Biochemist: The target is the RHS repeat domain-containing protein from Enterobacteriaceae, and the binder is a nanobody, with each chain numbered straight through from its first residue.
Target sequence: MRADGGAETFRYDGEGKIALHTGAMGQTTRYRHGAFDLLREVEDAGGQRILCHYDGAARLTQLTRSGNQQWRLHYDAAGQMAGEEDWSGRRTVYIRDEQGRLAEKHRPDGSVWRYAR
Starting nanobody, our first reference: QVQLQESGGGLVQAGGSLRLSCAASGSISGILNMGWYRQAPGKQRELLASINEGGRANYADSVKDRFTISRDNAKNTVYLQINSLKPEDTAVYYCNSLVLLSRFFVGQYWGQGTQVTVSS

The predicted pose of the binder on its target:
Amino acid sequence: MRADGGAETFRYDGEGKIALHTGAMGQTTRYRHGAFDLLREVEDAGGQRILCHYDGAARLTQLTRSGNQQWRLHYDAAGQMAGEEDWSGRRTVYIRDEQGRLAEKHRPDGSVWRYAR
Amino acid sequence: QVQLQESGGGLVQAGGSLRLSCAASGSISGILNMGWYRQAPGKQRELLASINEGGRANYADSVKDRFTISRDNAKNTVYLQINSLKPEDTAVYYCNSLVLLSRFFVGQYWGQGTQVTVSS
Repeated sequence: MRADGGAETFRYDGEGKIALHTGAMGQTTRYRHGAFDLLREVEDAGGQRILCHYDGAARLTQLTRSGNQQWRLHYDAAGQMAGEEDWSGRRTVYIRDEQGRLAEKHRPDGSVWRYAR
Repeated sequence: QVQLQESGGGLVQAGGSLRLSCAASGSISGILNMGWYRQAPGKQRELLASINEGGRANYADSVKDRFTISRDNAKNTVYLQINSLKPEDTAVYYCNSLVLLSRFFVGQYWGQGTQVTVSS
């Protein structure tokens, strides 16, 4: 708790889904849900909104925001995340081993993280 | 960076039961929907059940009378009780979670899977 009575809080709707976050400075973020209780929209205190998009298997495939900006998530044939493109179109690629475990992460700056198994 | 780790799979006789667990860890501001999927060899990955942060569950019709999803928010863990198992339930079972990484940024994360094998 802050000295002025400000605190970070989450509020939930009558079905237990997150509805509101109030930050320590009083700034609010609102959350709206759609089919299957999936988060559909996040709105910040300035009214900027992020929309969440899902495929038929409820996998997150895209976030959109104002200015025709998109964050895309791509899945391989095994159903695992294979890559993503950030708001600036910069790509991260996920390389998996024969067992489907993450082996390498190719980051937008050209660096490669390799995971020991 | 969020990690999901499944456990509880294994070999079981037809008619038997297993309880699968999936724990989330890492830099998390909040965990929203958690869910269980499965993928049999040569088949598409299918959603079996999901549960929201308040405990409301949704089920695929194919499993709603045999499977029960639950969660423990204090442990960031989701469970799937799978009963009356049949050979056609043989698959790799995956959990996923929709996660707030910050108050404004949302991600979805997947586990590596746990094998369930049902013998006749």
Every gain, loss or neutral result we discuss is a computational estimate, and the structures are computed too, not measured.

Biochemist: Start with CDR1 of the binder. L32 sits against I18 and L39 of the target, a greasy patch. Is L32P likely to make the binder stickier toward the target?

Structural biologist: No, likely much less sticky, by prediction. The model can't place P32 reliably, so there are no new contacts to read. Proline is smaller than leucine and restricts the backbone, which may disturb the loop as well as the packing. The reference stays as it was.

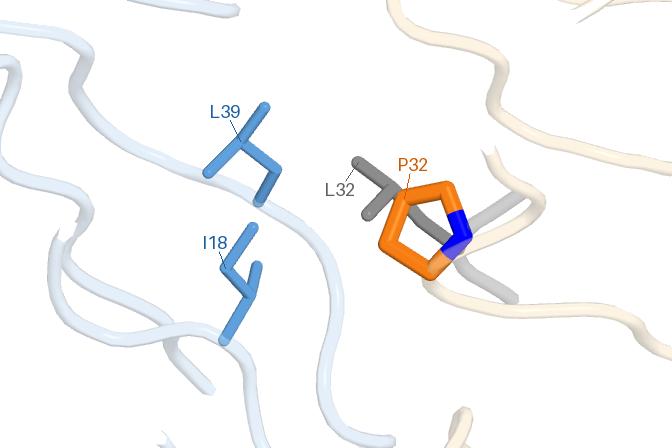
Close-up of L32P with target residues I18 and L39; the old side chain is gray, the new one orange and the target's residues blue. Each close-up shows one of several predicted models, with close polar atoms joined by dashes; some don't hold up in repeat predictions, and the text doesn't count them.

Biochemist: The next mutant carries two CDR1 mutations, S29V and L32R. S29 has no steady partner on the target, while L32 packs against I18 and L39. We are trying to decide which designs to keep, so may I ask whether this variant should bind the target worse than the reference?

Structural biologist: Yes, much worse than the reference, according to the predictions. Neither new side chain is placed with confidence. A likely factor is that R32 brings a positive charge to a spot where leucine met nonpolar residues, but the pair was tested together, so V29 could contribute. The reference is unchanged.

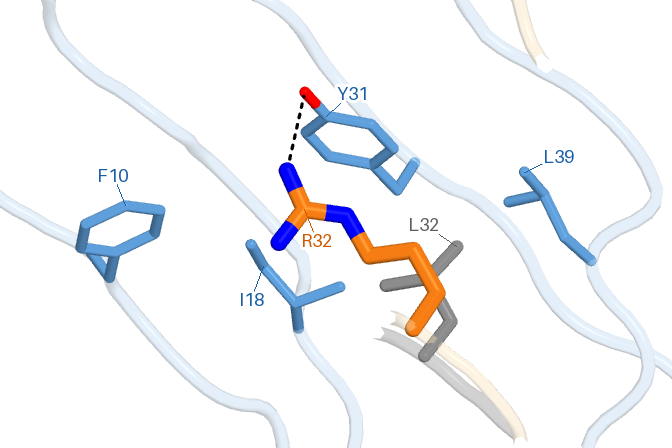
Close-up of L32R with target residues F10, I18, Y31 and L39.

Biochemist: Now CDR3. F104 of the binder lies against V42, D44 and I50, all on target strands. Is binding to the target preserved in the F104M variant?

Structural biologist: Preserved and improved, the model predicts. M104 packs on the same three residues, so this pocket accepts a flexible nonpolar chain in place of an aromatic ring. Nearby, F105 gains W87, while R45 loses some contact with the target. Those changes don't clearly explain the gain. F104M is carried forward in the new reference.

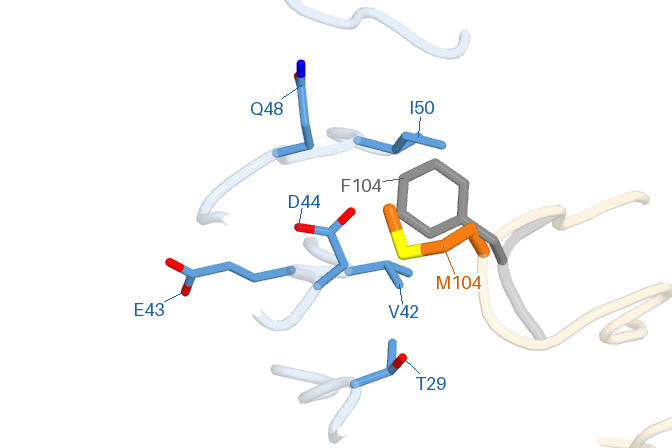
Close-up of F104M with target residues T29, V42, E43, D44, Q48 and I50.

Biochemist: The next mutant combines E53K in CDR2 with L98Y in CDR3. E53 packs on Y12 and K17 and hydrogen-bonds to the backbone of I18; L98 packs on Y54. How would you describe the impact of the pair on binding?

Structural biologist: Strongly negative, most likely, as far as the model can tell. K53 keeps only a loose contact with Y12, and Y98 moves over to L38. Swapping a negative side chain for a positive one near the target's K17 probably costs something, though the pair can't tell us how much is due to Y98. Neither mutation is kept.

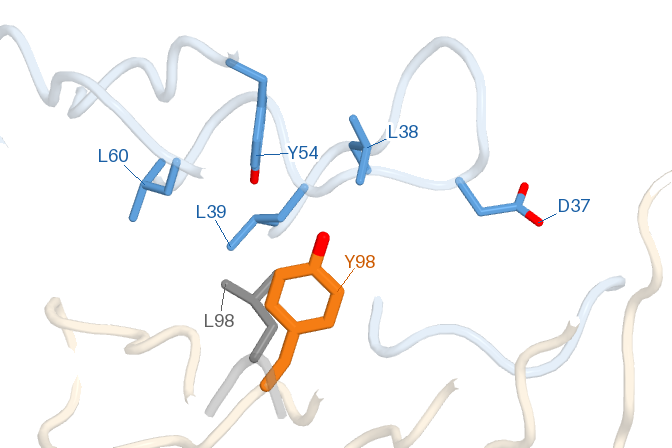
Close-up of L98Y with target residues D37, L38, L39, Y54 and L60.

Biochemist: Two polar binder residues next, N33 in CDR1 and N58 in CDR2. N33 lies loosely near F36, D37 and L38, and N58 near F36 and D37. Is the N33D, N58I double mutant likely to make the binder stickier toward the target?

Structural biologist: No, it is predicted to be far less sticky. Neither replacement settles into a dependable position. D33 would put a negative charge near the target's D37, so repulsion is a plausible reason, but I58 changed at the same time and the blame can't be divided. The reference stands.

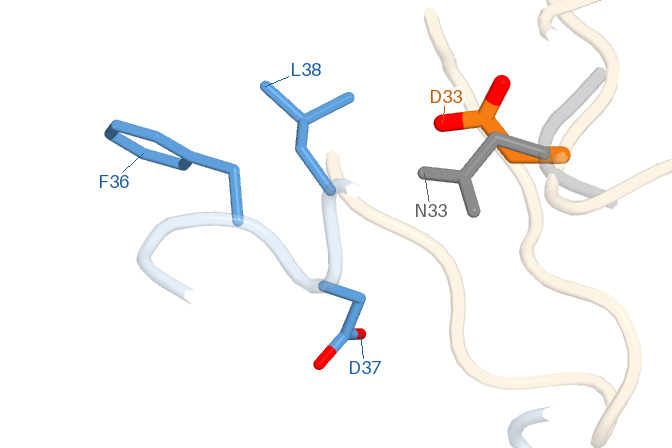
Close-up of N33D laid onto the earlier design's pose, with target residues F36, D37 and L38.

Biochemist: Back to L32, still packed on I18 and L39. We are trying to decide which designs to keep, so should the L32T variant bind the target worse than the reference?

Structural biologist: Yes, much worse by prediction. T32 makes only slight contact with I18 and none is listed with L39. Threonine is shorter and more polar than leucine, so it probably fills this nonpolar patch poorly. R45 and L47 pick up contacts elsewhere, yet the prediction still falls. L32 stays in the reference.

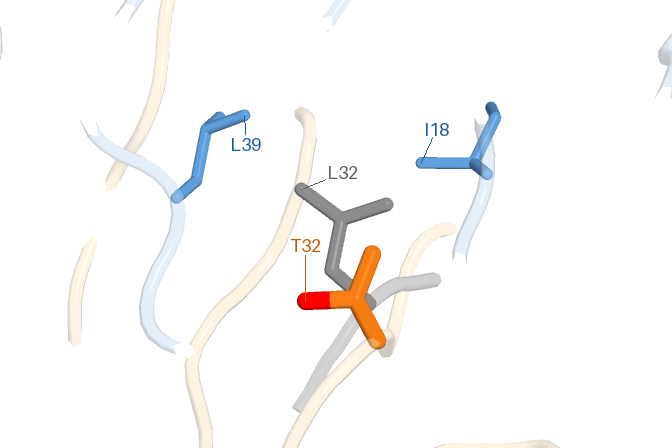
Close-up of L32T with target residues I18 and L39.

Biochemist: Here L32K is paired with G54N in CDR2. L32 has the same two partners, and G54 makes a backbone-to-backbone hydrogen bond with the target's G16. Is binding to the target preserved in this variant?

Structural biologist: No, it's reduced, according to the model, and the whole pose shifts. K32 packs on F10 and I18, while N54 has only light contact with Y12. The bond to G16 is gone, as is the hydrogen bond from N52 to D37. A charged lysine end probably suits the nonpolar patch less well than leucine, but N54 may share the cost. Neither mutation is kept.

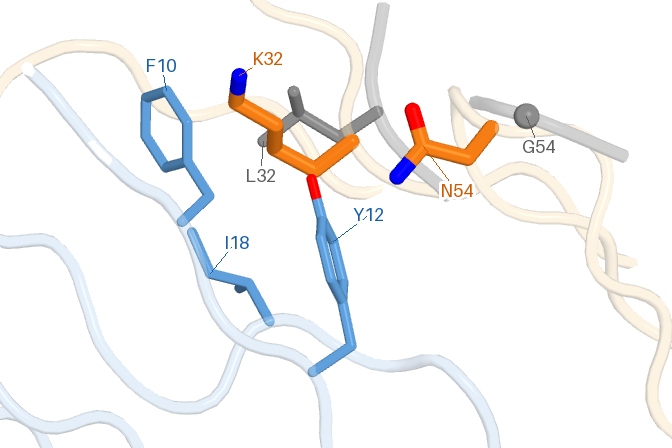
Close-up of L32K and G54N, the old binder laid onto the new pose, with target residues F10, Y12 and I18.

Biochemist: R56 in CDR2 forms salt bridges with the target's E15 and D37, though it also sits close to the positive K17. How would you describe the impact of R56L on binding?

Structural biologist: Strongly negative, most likely, by the model's estimate. L56 still packs on E15, but it has no charge, so both salt bridges disappear. Their loss is the probable reason, and relief from K17 evidently doesn't make up for it. R56 remains in the reference.

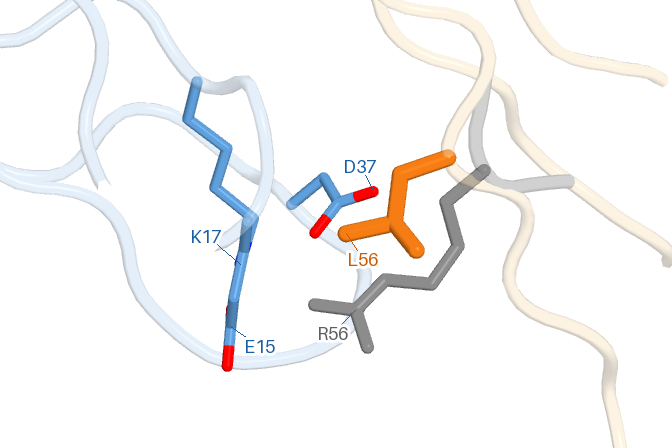
Close-up of R56L with target residues E15, K17 and D37.

Biochemist: A further mutant has R56T together with L100M in CDR3. R56 has the salt bridges just described, and L100 packs on Y31. Is this pair likely to make the binder stickier toward the target?

Structural biologist: No, likely far less sticky, the predictions say. Neither new side chain can be located with confidence. Threonine can't replace arginine's charge next to E15 and D37, which probably matters, but the effect of M100 isn't separated out. The reference is unchanged.

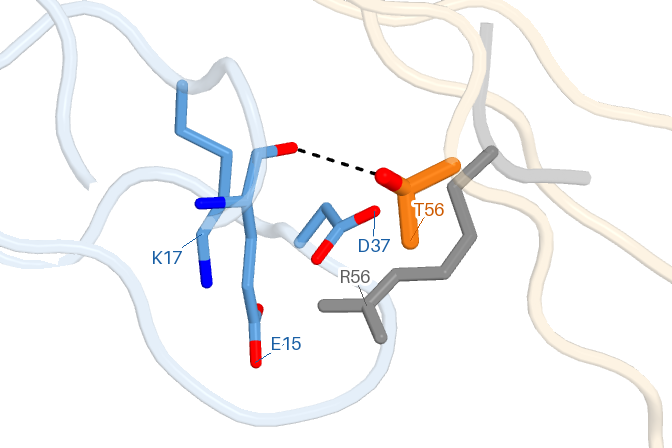
Close-up of R56T with target residues E15, K17 and D37.

Biochemist: Now L32F with E53P. L32 packs on I18 and L39; E53 packs on Y12 and K17 and hydrogen-bonds to the backbone of I18. We are trying to decide which designs to keep, so may I ask whether this variant should bind the target worse than the reference?

Structural biologist: No, it should bind better, by prediction. F32 keeps I18 and L39 and adds Y31, while P53 packs on Y12 and I18. The larger aromatic ring plausibly covers more of the nonpolar patch. The hydrogen bond from E53 is lost, and how much P53 helps is unresolved. Both mutations are carried forward.

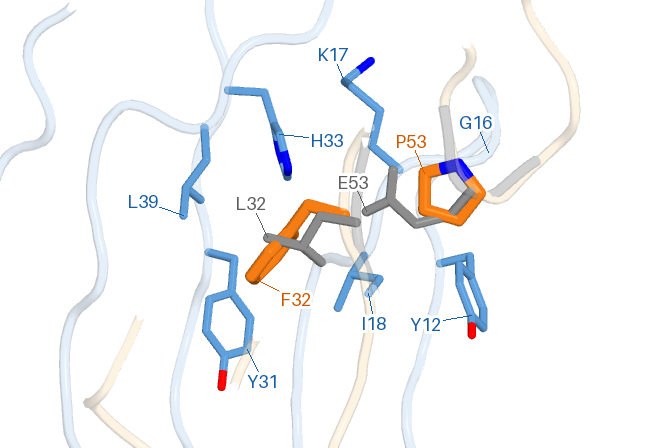
Close-up of E53P and L32F with target residues Y12, G16, K17, I18, Y31, H33 and L39.

Biochemist: Next are G30T in CDR1 and V106A in CDR3. G30 only grazes F10, and V106 packs on L39. Is binding to the target preserved in this double mutant?

Structural biologist: No, it's greatly reduced in the predictions. T30 does pack on F10, but A106 makes only faint contact with C52, L60 and L63. Alanine is smaller than valine, so lost packing in the core of the interface is a reasonable suspect, though the pair doesn't prove it. The reference keeps G30 and V106.

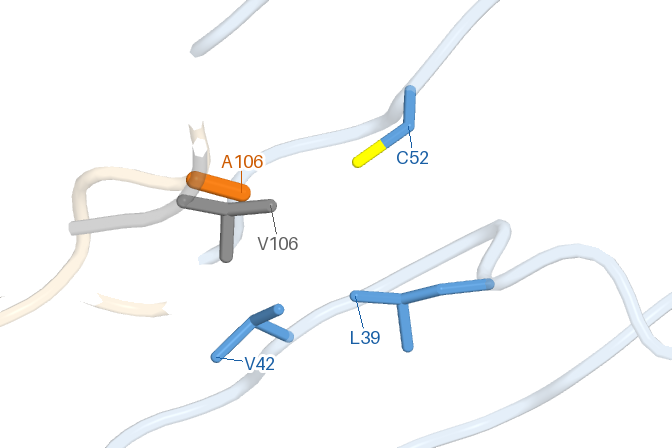
Close-up of V106A with target residues L39, V42 and C52.

Biochemist: This mutant has S29N and F32T, both in CDR1. S29 has light contact with E8, F10 and H21, and F32 packs on I18, Y31 and L39. How would you describe the impact on binding?

Structural biologist: Strongly negative, most likely, according to the model. N29 has no lasting partner, and T32 is left with a weak touch on I18. Losing the aromatic ring is the likelier problem, since threonine is small and polar, but N29 came along with it. N58 gains a hydrogen bond to D37, and that doesn't rescue the prediction. Neither mutation is kept.

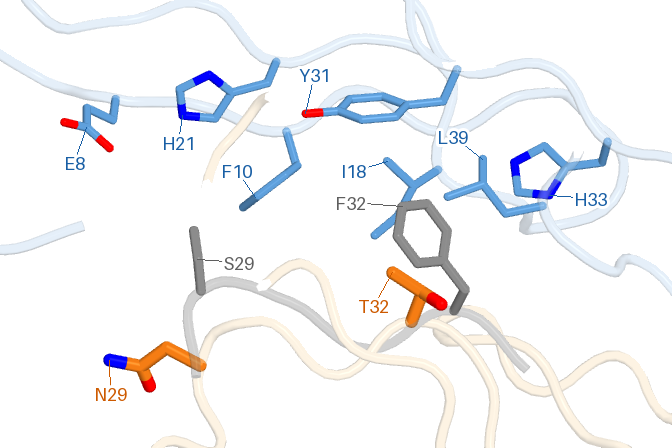
Close-up of F32T and S29N with target residues E8, F10, I18, H21, Y31, H33 and L39.

Biochemist: In CDR3, L98 packs on L39, and L100 on F10 and Y31. Is the L98G, L100G double mutant likely to make the binder stickier toward the target?

Structural biologist: No, it is predicted to be far less sticky. Neither glycine position is modelled reliably. Glycine has no side chain to pack and leaves the loop more flexible, so losing two nonpolar anchors probably explains the drop, without saying which matters more. Both leucines stay in the reference.

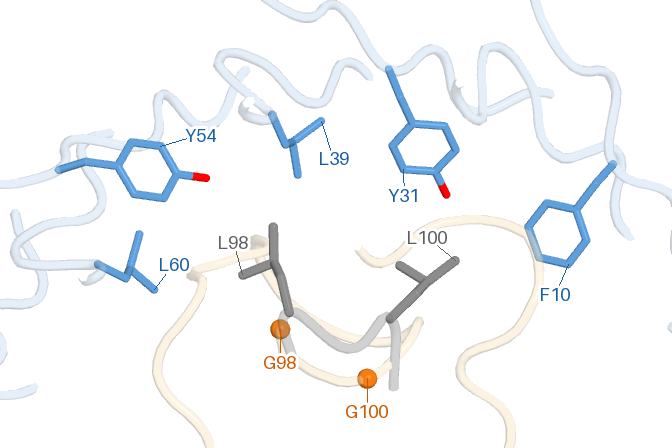
Close-up of L100G and L98G laid onto the earlier design's pose, with target residues F10, Y31, L39, Y54 and L60.

Biochemist: Now two glycines are replaced, by G30R in CDR1 and G54E in CDR2. G30 barely reaches F10, and G54 shares a backbone-to-backbone hydrogen bond with G16. We are trying to decide which designs to keep, so should this variant bind the target worse than the reference?

Structural biologist: No, it should bind better, the model predicts. R30 packs on I18 and Y31, and E54 packs on G16 and K17. E54's negative charge probably suits the positive K17. Some hydrogen bonds from N33 and N52 are lost, and the two mutations can't be ranked. Both are carried forward.

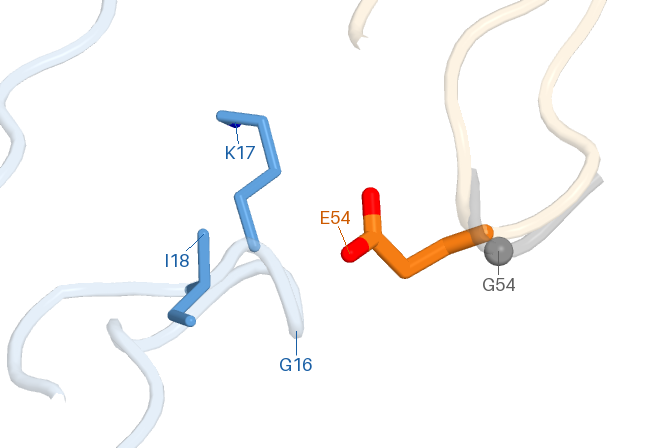
Close-up of G54E with target residues G16, K17 and I18.

Biochemist: F32 now packs on Y31, H33 and L39. Is binding to the target preserved in the F32Y variant?

Structural biologist: No, it's greatly reduced by prediction, and the pose shifts. Y32 packs on I18 instead. R30 gains a salt bridge with E8 but leaves Y31, and N33 and Y37 lose hydrogen bonds to the target's backbone. Tyrosine is also aromatic, so its added polar hydroxyl is the likely difficulty. F32 remains.

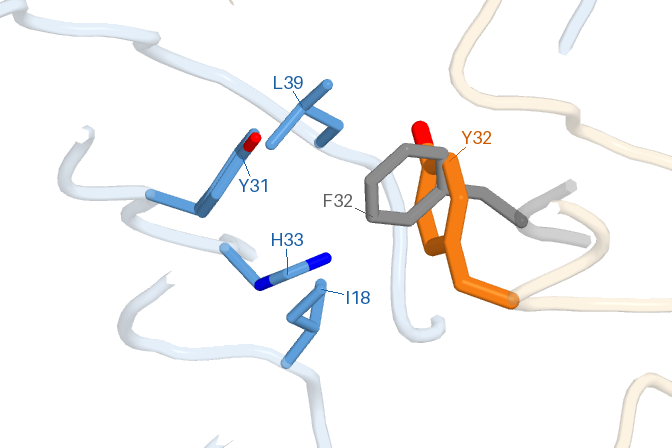
Close-up of F32Y with target residues I18, Y31, H33 and L39.

Biochemist: The same F32, with the same three partners, can also go back to the original leucine. How would you describe the impact of F32L on binding?

Structural biologist: Strongly negative, most likely, in the model's estimate. L32 has only slight contact with I18, and R30 loses Y31. Leucine is nonpolar but smaller and lacks the ring, which probably matters in this context. Because this mutation is alone, it supports F32 directly. The reference is unchanged.

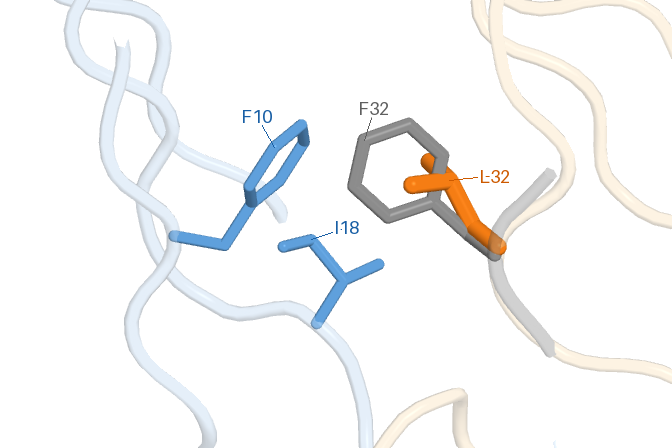
Close-up of F32L, the old binder laid onto the new pose, with target residues F10 and I18.

Biochemist: R56 still bridges to E15 and D37, with K17 close by. Is R56M likely to make the binder stickier toward the target?

Structural biologist: No, likely far less sticky, according to the predictions. M56 packs on E15 and G16, but the binder adopts a different pose. Methionine is long and flexible like arginine but uncharged, so the missing salt bridges are again the probable reason. R56 is retained.

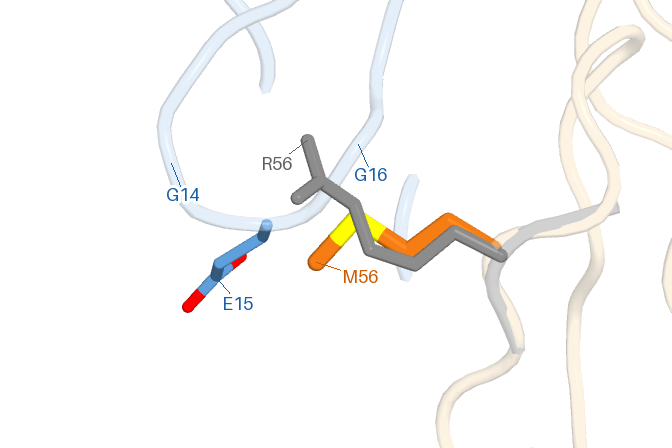
Close-up of R56M, the old binder laid onto the new pose, with target residues G14, E15 and G16.

Biochemist: Which design is best overall, then?

Structural biologist: The one carrying G30R, L32F, E53P, G54E and F104M, predicted to bind far better than the starting nanobody.
Best design: QVQLQESGGGLVQAGGSLRLSCAASGSISRIFNMGWYRQAPGKQRELLASINPEGRANYADSVKDRFTISRDNAKNTVYLQINSLKPEDTAVYYCNSLVLLSRMFVGQYWGQGTQVTVSS

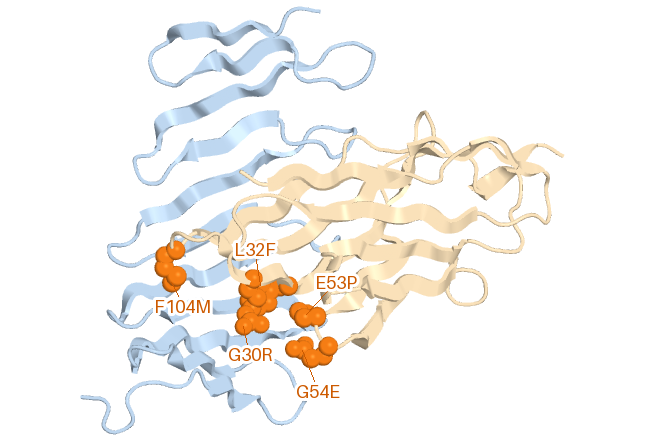
The whole final complex, with the target in pale blue, the binder in pale orange and the side chains that differ from the start as orange spheres.

Biochemist: So what does this target want from a binder?

Structural biologist: At position 32, the predictions favor phenylalanine against Y31, H33 and L39. Leucine, tyrosine and threonine all look worse there, and proline, arginine and lysine already looked worse than leucine. At position 56 they favor arginine, facing E15 and D37; leucine, methionine and, in a pair, threonine all did badly.

Biochemist: And the rest of the interface?

Structural biologist: In CDR3, keep nonpolar side chains at 98, 100 and 106, and avoid trimming them, though those tests were all paired. Methionine suits position 104, beside V42, D44 and I50. Near K17, glutamate at 54 looks favorable and lysine at 53 looks risky, while R30 and P53 are supported only as parts of winning pairs. N33 is best left alone, with the caveat that aspartate there was tested alongside I58. F105, against L63, W71 and W87, and Q108, bonded to the backbone of A58 and L60, also carry contacts, but no mutation tested them.